# Design review: an antibody Fv against a NIPSNAP family protein

The target is a NIPSNAP family protein from an Oscillospiraceae bacterium; the sequence may be one domain of it.

Target sequence: MMYEVRIYRAKEGKFDKICNRFSDGTLRIFEKLNIEVTDFWIDKNKGVLVYVCKFDDIADQAKKWGLFSGDPEWKDLKMKSEENGPLLESIESFNMERAPFFNSK

Starting antibody, heavy and light variable domains: VH: EVQLQESGPGLVKPSETLSLTCTVSGDSISNLYWNWIRQPPGRALEWMGYILYSGRTSYSLSLRSRITISRDTSKNQYSLRLSSVTAADTAMYYCALYEYSDSLRYYWGQGTTVTVSS VL: DIVLTQSPSSLSASVGDRVTITCRASESITDDYGNLLHWFQQKPGKAPKLLIYLASFLESGVPSRFSGSGSGTDFTLTISSLQPEDFATYYCQQFLDNPLTFGQGTKLEIK

Predicted starting complex, target first:
């Protein structure tokens, strides 16, 4: 069992568009592909969005992201949402495991 | 299970319009996109284009001026029209569905041969 | 358009042989998420059948003697011990950009 945290930093003026892309399509595509999101947070003032995905292992992670990248629904959503330029300044990600010193059940 | 069947005339005259229909039956599967792929005799497969469930289309650049892919959701049918055909358009024509879920699945029709000849 | 070039174009082999087929893309078809290349098998008069997706994942029901590898521009399909039902034409296809192009095919024949 492994987790991946993803940190999105929006370009100036694009934060609402990236949030809308998630609500209008990306989360539904995640559900279709069994990409489980356990937590999702935003900092509207800094234009930052953070979410955590859960995977069985590294191979599961690689397969599911590959399916996401190749999905024509995602390709179409990304192209449409970015017709006036990229939405994101950066994306960072870290593979993680549950901390043994914290029990958040 | 999803099943696909191509239908249409097997012979089309040069300069006329090639018109094929793909009928989809079996389990309802959302979030699919529908493709037309052709294969000239003894040649490689050529992707022609697709239509998404939303109705949005994408076509190969070489065919874009002559091709239309459309759907009739009330009949579970997807159509290909290719105008101004020549002998170079003689091929086996396939409809195909791609399904993205926890894996990638392709559903292909049996194919239908179209000959462009006077 | 992304051009896929397969090698060899045709190949003669015997049952039990190890067979390797390559696919080279004119530009990288690996993005930040994965390798956007699929392998298909086509027998005469039949529609193609998906064997391997995302360069290395076997489709359900495909025998384990089939394997795929590679990244960037260079990809390989391997059959570890050839069986009589494996004599067919094999195609690679890229899914990075439209048009979704295929390789020219590799015909595998009985020696």
């Amino acid at each position: 069992m492994m987790y991946e945290v993803r940190i999105y930093r929006a370009k100036e003026g694009k934060f609402d568009k990236i949030c809308n892309r998630f609500s209008d399509g990306t989360l539904r595509i995640f559900e279709k592909l069994n990409i489980e999101v356990t937590d999702f947070w935003i900092d509207k003032n800094k234009g930052v969005l953070v979410y955590v995905c859960k995977f069985d292992d590294i191979a599961d992670q690689a397969k599911k992201w590959g399916l996401f990248s190749g999905d024509p629904e995602w390709k179409d959503l990304k192209m449409k949402s970015e017709e006036n330029g990229p939405l994101l300044e950066s994306i960072e990600s870290f593979n993680m495991e549950r901390a043994p010193f914290f029990n958040s059940k | 299970e999803v099943q696909l069947q191509e239908s249409g005339p097997g012979l089309v005259k040069p300069s006329e319009t090639l018109s094929l229909t793909c009928t989809v039956s079996g389990d309802s599967i959302s979030n699919l996109y529908w493709n037309w792929i052709r294969q000239p005799p003894g040649r490689a497969l050529e992707w022609m284009g697709y239509i998404l469930y939303s109705g949005r289309t994408s076509y190969s650049l070489s065919l874009r001026s002559r091709i239309t892919i459309s759907r009739d959701t009330s009949k579970n049918q997807y159509s290909l029209r290719l105008s101004s055909v020549t002998a170079a358009d003689t091929a086996m024509y396939y409809c195909a569905l791609y399904e993205y879920s926890d894996s990638l699945r392709y559903y292909w029709g049996q194919g239908t041969t179209v000959t462009v000849s006077s | 358009d992304i051009v896929l070039t397969q090698s060899p174009s045709s190949l003669s082999a015997s049952v039990g042989d190890r067979v390797t087929i390559t696919c080279r893309a004119s530009e990288s078809i690996t993005d930040d998420y994965g390798n956007l290349l699929h392998w298909f098998q086509q027998k005469p008069g039949k529609a193609p059948k998906l064997l391997i997706y995302l360069a290395s994942f076997l489709e359900s029901g495909v025998p384990s003697r089939f394997s795929g590898s590679g990244s960037g521009t260079d990809f390989t399909l391997t059959i570890s011990s050839l069986q009589p039902e494996d004599f067919a034409t094999y195609y690679c296809q890229q899914f990075l950009d439209n048009p979704l192009t295929f390789g020219q095919g590799t015909k595998l024949e009985i020696k």

All structures and binding outcomes described here were computed, and none was measured in the laboratory. Residues are numbered sequentially along each chain as shown.

## CDR-L2 and the tip of CDR-H3

The first candidate carried two replacements in the starting antibody, heavy S103D and light L54S. Heavy S103 only grazed target L67, while light L54 lay against target K63, G66 and L67. The predicted outcome for binding was a decline, and a large one, so the starting antibody remained the parent sequence. Neither new side chain could be placed with confidence. A likely reason is that small, polar serine gave up the nonpolar cover of leucine, though S103D may have contributed.

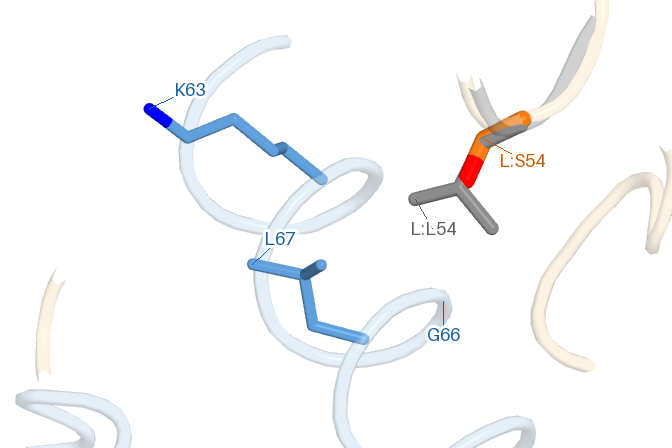
Light L54S near target K63, G66 and L67, with the old side chain in gray, the new one in orange and the target's residues in blue. In every panel, a dashed line is a polar contact in that particular model; the text follows the consensus of the predictions, so the two can differ.

## CDR-H1 and CDR-H2 near K32 and P72

The next candidate combined heavy N31D, heavy Y98A and light P99R. Heavy N31 rested on target K32; heavy Y98 and light P99 had no steady contact with the target. What the three did together, basically, was boost predicted binding, by a wide margin, and all three were carried into the new parent sequence. D31 formed a salt bridge with K32, and the side chain of heavy Y33 gained an H-bond to the backbone of G70. The opposite charges of D31 and K32 offer a plausible reason, but the replacements were not tested apart, and A98 and R99 made no steady contact.

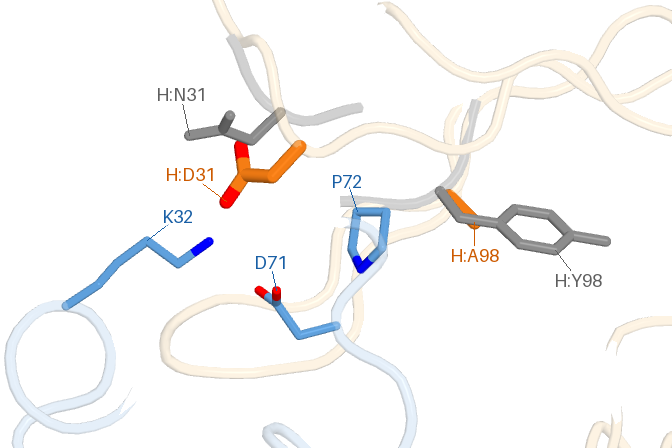
Heavy N31D and Y98A, with target K32, D71 and P72.

Heavy L52I and light G34A came next. Heavy L52 lightly touched target P72 and D76, and light G34 had no steady contact. Predicted binding to the target was plainly impaired, and neither replacement was kept. I52 actually met P72 and D76 more firmly, and A34 grazed G66. However, heavy D31 lost its salt bridge with K32, and heavy Y33 left G70 for H-bonds to K32, D71 and E73. The loss of those neighboring contacts may have outweighed the local gain.

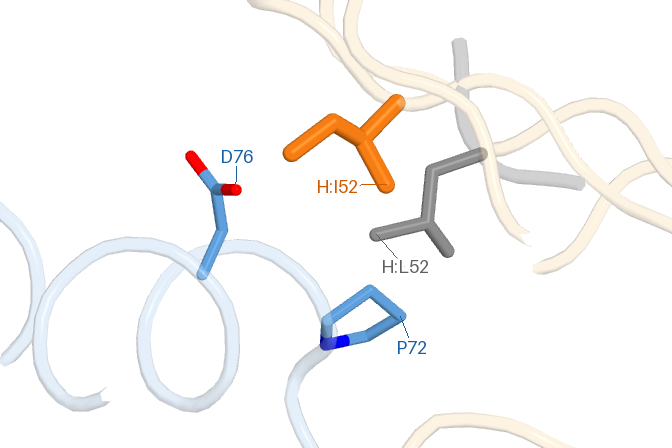
Heavy L52I beside target P72 and D76.

## The surface around L67 and G70

This candidate brought together heavy Y33V, light L54Y and light F95Q. Heavy Y33 touched target G70 and P72, and its side chain made an H-bond to the backbone of G70. Light L54 covered K63, G66 and L67. Light F95 lay against K75 and made a backbone H-bond to it. The candidate was predicted to engage the target less tightly than the parent sequence did, by a clear margin, and the parent stayed in place. V33 kept only P72. Y54 gained G70 and a side-chain H-bond to the backbone of G66 but lost K63, while Q95 turned its side chain to G70. One likely cost was at heavy 33, where valine has no hydroxyl for an H-bond, but the three effects cannot be separated.

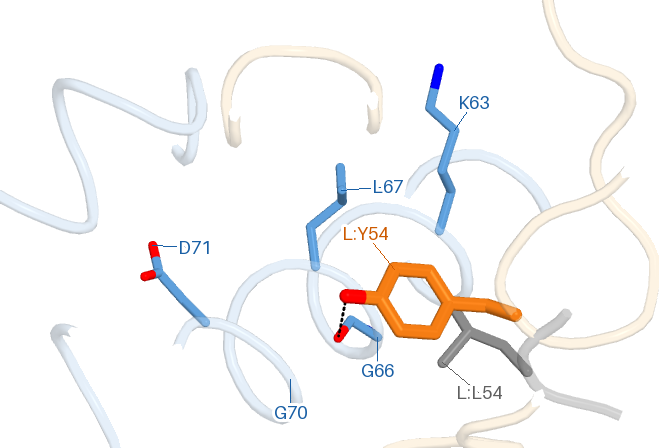
Light L54Y with target K63, G66, L67, G70 and D71.

Heavy L104I, light Y53F and light L54G were then tried together. Heavy L104 grazed target L67, light Y53 grazed K63, and light L54 covered K63, G66 and L67. The predicted outcome for binding was a decline, again a large one, and the parent sequence was unchanged. I104 and F53 both met L67 more firmly, and F53 also met K63, but G54 had no steady contact. Glycine has no side chain with which to cover this surface, which probably mattered more than the gains nearby.

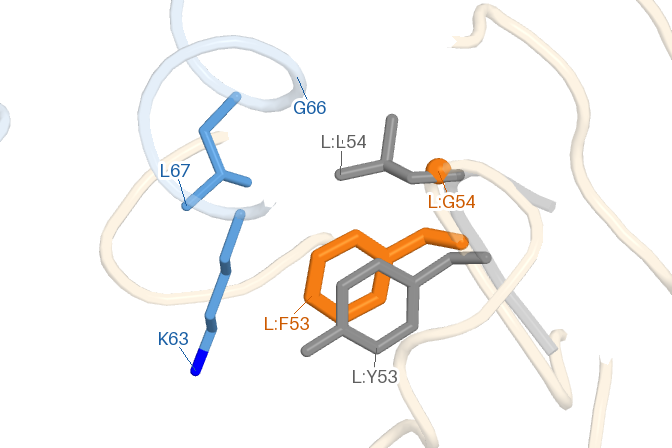
Light Y53F and L54G near target K63, G66 and L67.

## Residue 31 in both chains, and the outer loops

The next candidate changed residue 31 in each chain: heavy D31E and light D31W. Heavy D31 held its salt bridge with target K32, and the side chain of light D31 made an H-bond to S69. What the pair did, basically, was reduce predicted binding, and by a lot; neither was adopted. Heavy E31 paired with R28 instead and sat close to E73, which has the same charge. Light W31 lay against S69 without the H-bond. The longer acid's loss of K32 is a likely contributor, alongside the loss of polar contact at light 31.

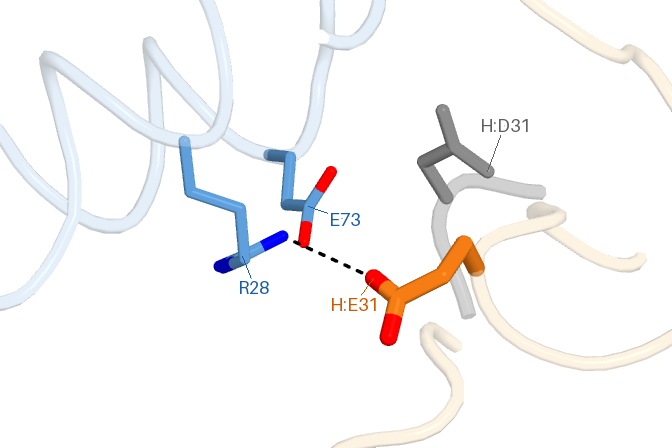
Heavy D31E with target R28 and E73.

Heavy S54A, heavy L104Y and light F95L followed. Heavy S54 grazed target D76, heavy L104 grazed L67, and light F95 met K75 through both its side chain and its backbone. Predicted binding to the target was severely impaired, so the parent sequence was retained. A54 had no steady contact, while Y104 lay more firmly on L67. L95 kept the backbone H-bond but lost the side-chain contact with K75. Losing the aromatic ring beside that lysine may have been part of the cost. Light D32 also lost its contacts with R6 and I91, for no evident reason.

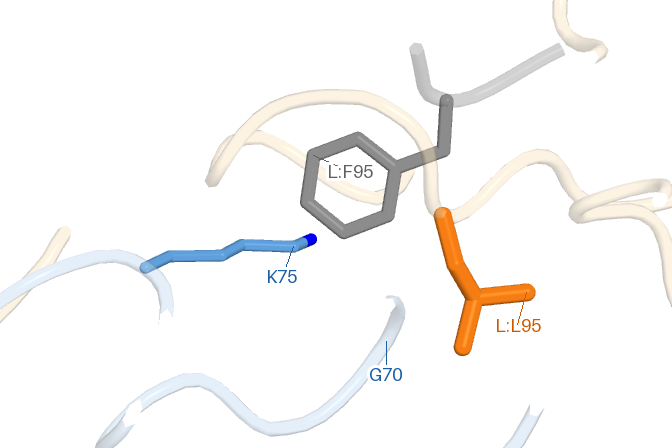
Light F95L near target G70 and K75.

A further candidate carried heavy Y53D and light L96K. Heavy Y53 had no steady contact with the target, and light L96 met K75 through a backbone H-bond. The candidate was predicted to engage the target about as tightly as the parent sequence did, and the replacements were not carried forward. D53 still had no steady contact, and K96 kept the backbone H-bond. Because the backbone makes that bond, the side chain there probably matters less.

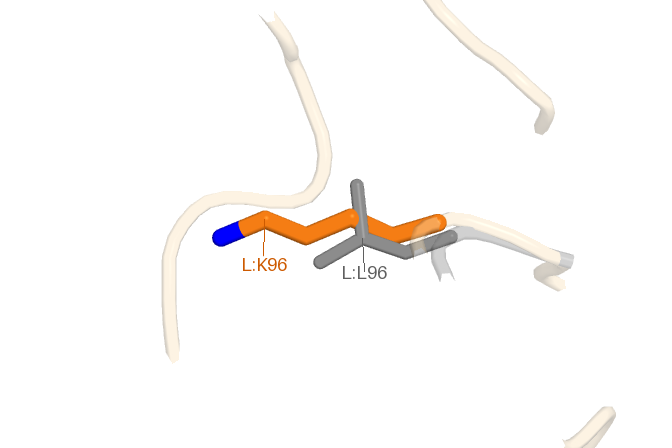
Light L96K, where no target residue lies close enough to be drawn.

## Heavy Y100, light F57 and light L54

Heavy Y100W and heavy S101T were placed side by side in CDR-H3. Heavy Y100 lay against target L67 and G70, and heavy S101 grazed L33 and L67. The predicted outcome for binding was a large decline, and the parent sequence stood. W100 kept both contacts and added P72, while T101 behaved much as serine had. Across the interface, light Y33 lost W74 and light F95 lost its backbone H-bond to K75. The bulkier tryptophan may have disturbed the light chain's fit, although the local contacts alone do not explain the result.

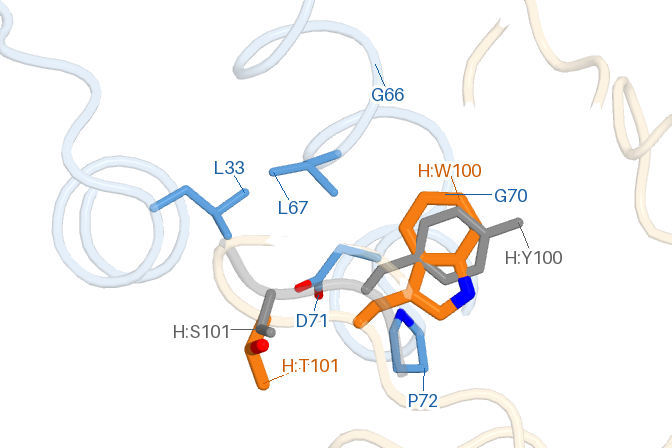
Heavy Y100W and S101T with target L33, G66, L67, G70, D71 and P72.

The next set was heavy S54R, heavy S103G and light F57V. Heavy S54 grazed target D76, heavy S103 grazed L67, and light F57 covered A59, A62 and K63. What the set did, basically, was reduce predicted binding, by a clear but not extreme margin, and none of it was kept. R54 sat near R28, a like charge, and G103 still grazed L67. V57 only grazed K63, probably because the smaller side chain covered less. Heavy D31 and Y33 also lost their bonds to K32 and G70, so the decline has several possible sources.

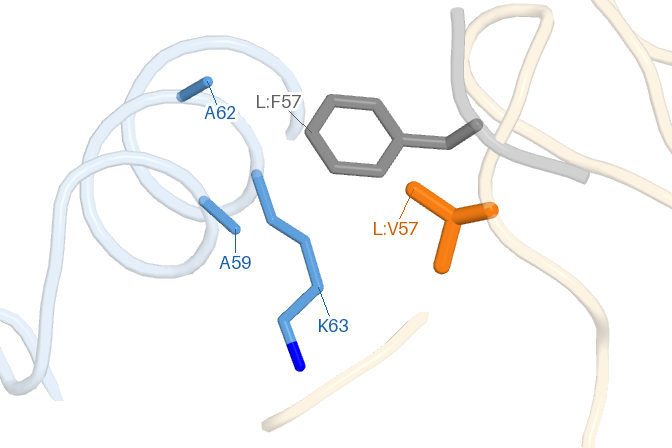
Light F57V beside target A59, A62 and K63.

Heavy Y100S was paired with light L54W. Heavy Y100 rested on target L67 and G70, and light L54 on K63, G66 and L67. Predicted binding to the target was badly impaired, and the parent sequence remained. The side chain of S100 made an H-bond to the backbone of L67, and W54 reached G70 but lost K63. Serine is too small to replace the broad contact of tyrosine, a probable part of the loss, but W54 cannot be cleared.

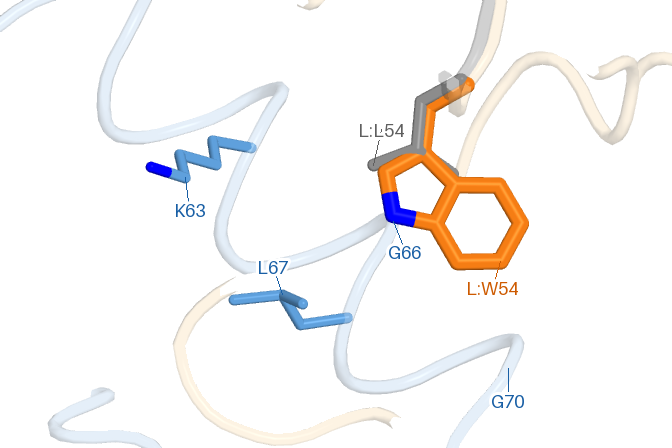
Light L54W with target K63, G66, L67 and G70.

## Both chains around L67

This candidate joined heavy L104E, light D31E and light L54H. Heavy L104 grazed target L67, light D31 made its side-chain H-bond to S69, and light L54 covered K63, G66 and L67. The candidate was predicted to engage the target far less tightly than the parent sequence did, and it was set aside. E104 had no steady contact, E31 merely grazed S69, and H54 kept G66 and L67 but not K63. Polar histidine was probably a poorer match than leucine for the nonpolar part of this surface, though any of the three could have contributed.

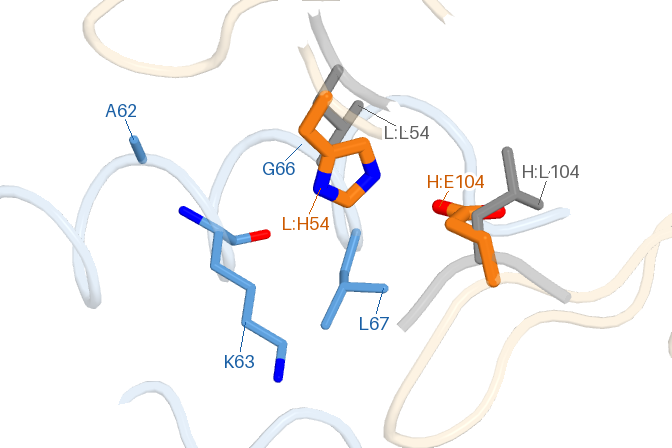
Light L54H and heavy L104E near target A62, K63, G66 and L67.

Heavy L52P, heavy S54R and light L54N came together next. Heavy L52 and S54 both grazed target D76, L52 also grazed P72, and light L54 covered K63, G66 and L67. The predicted outcome for binding was a decline, once more a large one, and the parent sequence was kept. P52 had no steady contact, and R54 lay against R28 despite the like charge. The side chain of N54 made an H-bond to the backbone of G66 but lost K63 and L67. That one polar bond probably did not repay the lost nonpolar cover.

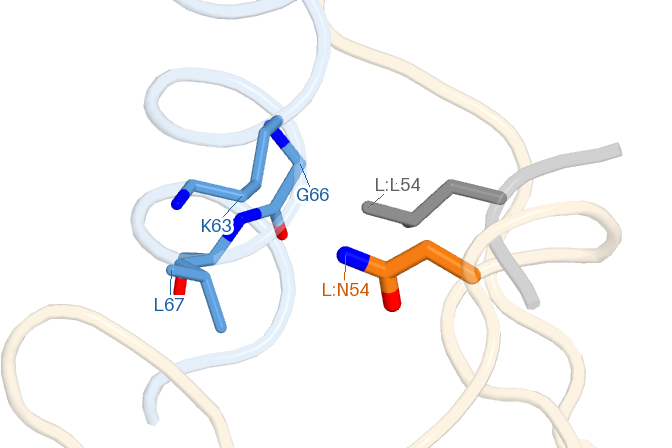
Light L54N with target K63, G66 and L67.

Heavy Y100L, heavy S101Y and light D97S were tried as a group. Heavy Y100 lay on target L67 and G70, heavy S101 grazed L33 and L67, and light D97 made a backbone H-bond to K75. What the group did, basically, was reduce predicted binding, clearly though not drastically, and the parent sequence did not change. L100 kept L67 and G70, and Y101 reached K32. S97 only grazed K75, and light F95 lost its side-chain contact there. The weaker hold on K75 is a likely contributor.

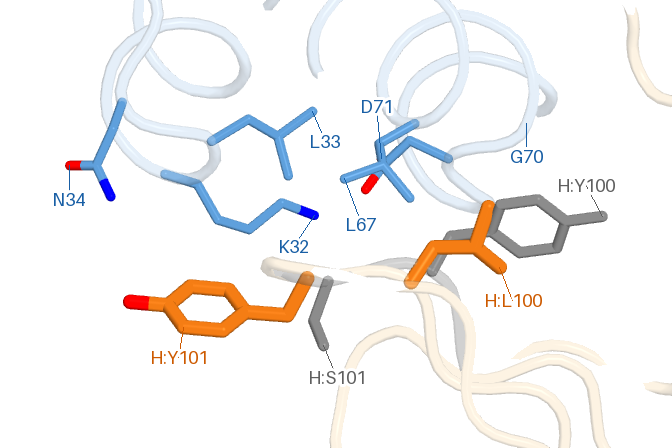
Heavy Y100L and S101Y with target K32, L33, N34, L67, G70 and D71.

Heavy D31E returned, this time with heavy Y100Q. Heavy D31 held target K32 by a salt bridge, and heavy Y100 lay on L67 and G70. Predicted binding to the target was heavily impaired, and neither replacement was adopted. E31 merely grazed K32. The side chain of Q100 made H-bonds to D71 and to the backbone of L67, but its broader contact was gone. Heavy Y33 also lost G70. Polar bonds probably did not make up for the lost aromatic surface and salt bridge.

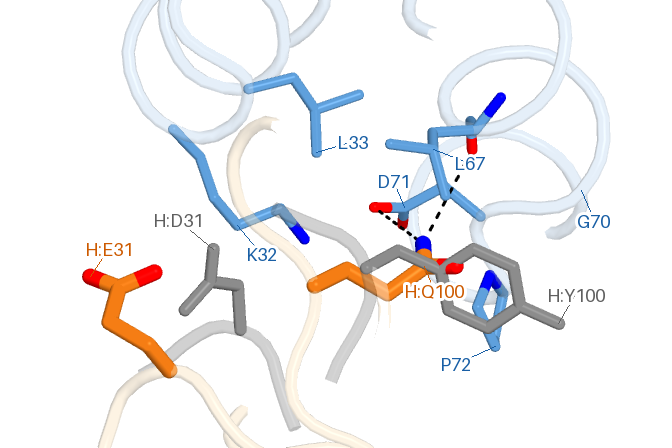
Heavy Y100Q and D31E with target K32, L33, L67, G70, D71 and P72.

## CDR-L1 beside CDR-L2

Light G34A was tried again, now with light A55V. Neither light G34 nor light A55 had a steady contact with the target. The candidate was predicted to engage the target more tightly than the parent sequence did, by a clear margin, and both replacements were carried forward. A34 grazed W65, G66 and S69, V55 still had no steady contact, and light L36 spread onto G66 and G70. Alanine's small nonpolar addition may have helped, but the share owed to each replacement is unknown.

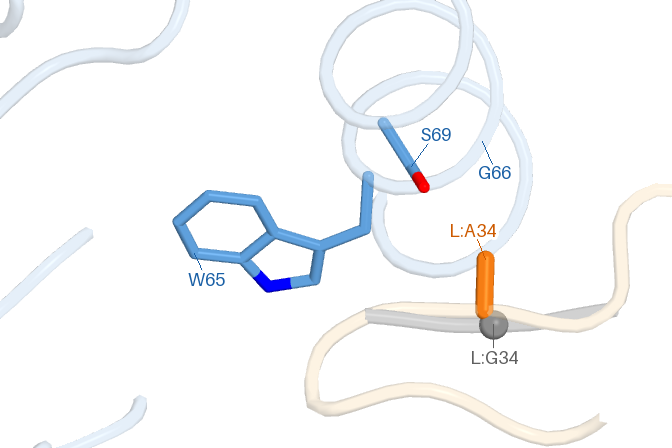
Light G34A near target W65, G66 and S69.

This last parent sequence was the best overall, with predicted binding far better than the starting antibody's. It carried heavy N31D and Y98A, and light G34A, A55V and P99R.

Final antibody: VH: EVQLQESGPGLVKPSETLSLTCTVSGDSISDLYWNWIRQPPGRALEWMGYILYSGRTSYSLSLRSRITISRDTSKNQYSLRLSSVTAADTAMYYCALAEYSDSLRYYWGQGTTVTVSS VL: DIVLTQSPSSLSASVGDRVTITCRASESITDDYANLLHWFQQKPGKAPKLLIYLVSFLESGVPSRFSGSGSGTDFTLTISSLQPEDFATYYCQQFLDNRLTFGQGTKLEIK

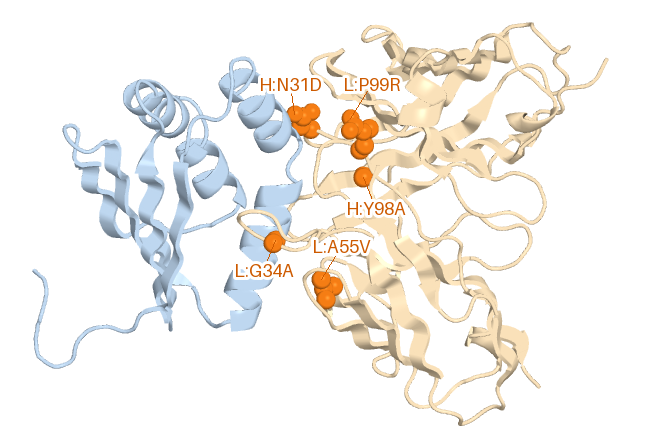
The whole final complex, with the target in pale blue, the binder in pale orange and the side chains that differ from the start as orange spheres.

## What this target wants from a binder

The predictions favor a nonpolar, mid-sized side chain at light 54. Leucine covered K63, G66 and L67, and every candidate that replaced it, whether with a smaller, polar or aromatic residue, declined. Each carried other changes too, so the preference is consistent but not isolated. Light F57 appears to serve the neighboring A59, A62 and K63 in the same way.

At heavy 100, they favor tyrosine against L67 and G70. Tryptophan, leucine, serine and glutamine all came with declines, even when they kept contacts or gained H-bonds. Heavy Y33 seems worth keeping for its side-chain bond to the backbone of G70.

Charge appears to matter near K32. Aspartate at heavy 31 arrived with a large predicted gain, while the longer glutamate lost the salt bridge in both candidates that carried it. Light D31, with its H-bond to S69, is also best left alone, as is light F95 beside K75. Light 96 tolerated lysine, in keeping with its backbone bond.

The predictions advise against arginine at heavy 54, near R28, and against trading nonpolar cover around L67 for a single polar bond. Small nonpolar additions at light 34 and 55 look promising as a pair, but light G34A also appeared in a candidate that declined, so its value alone remains open.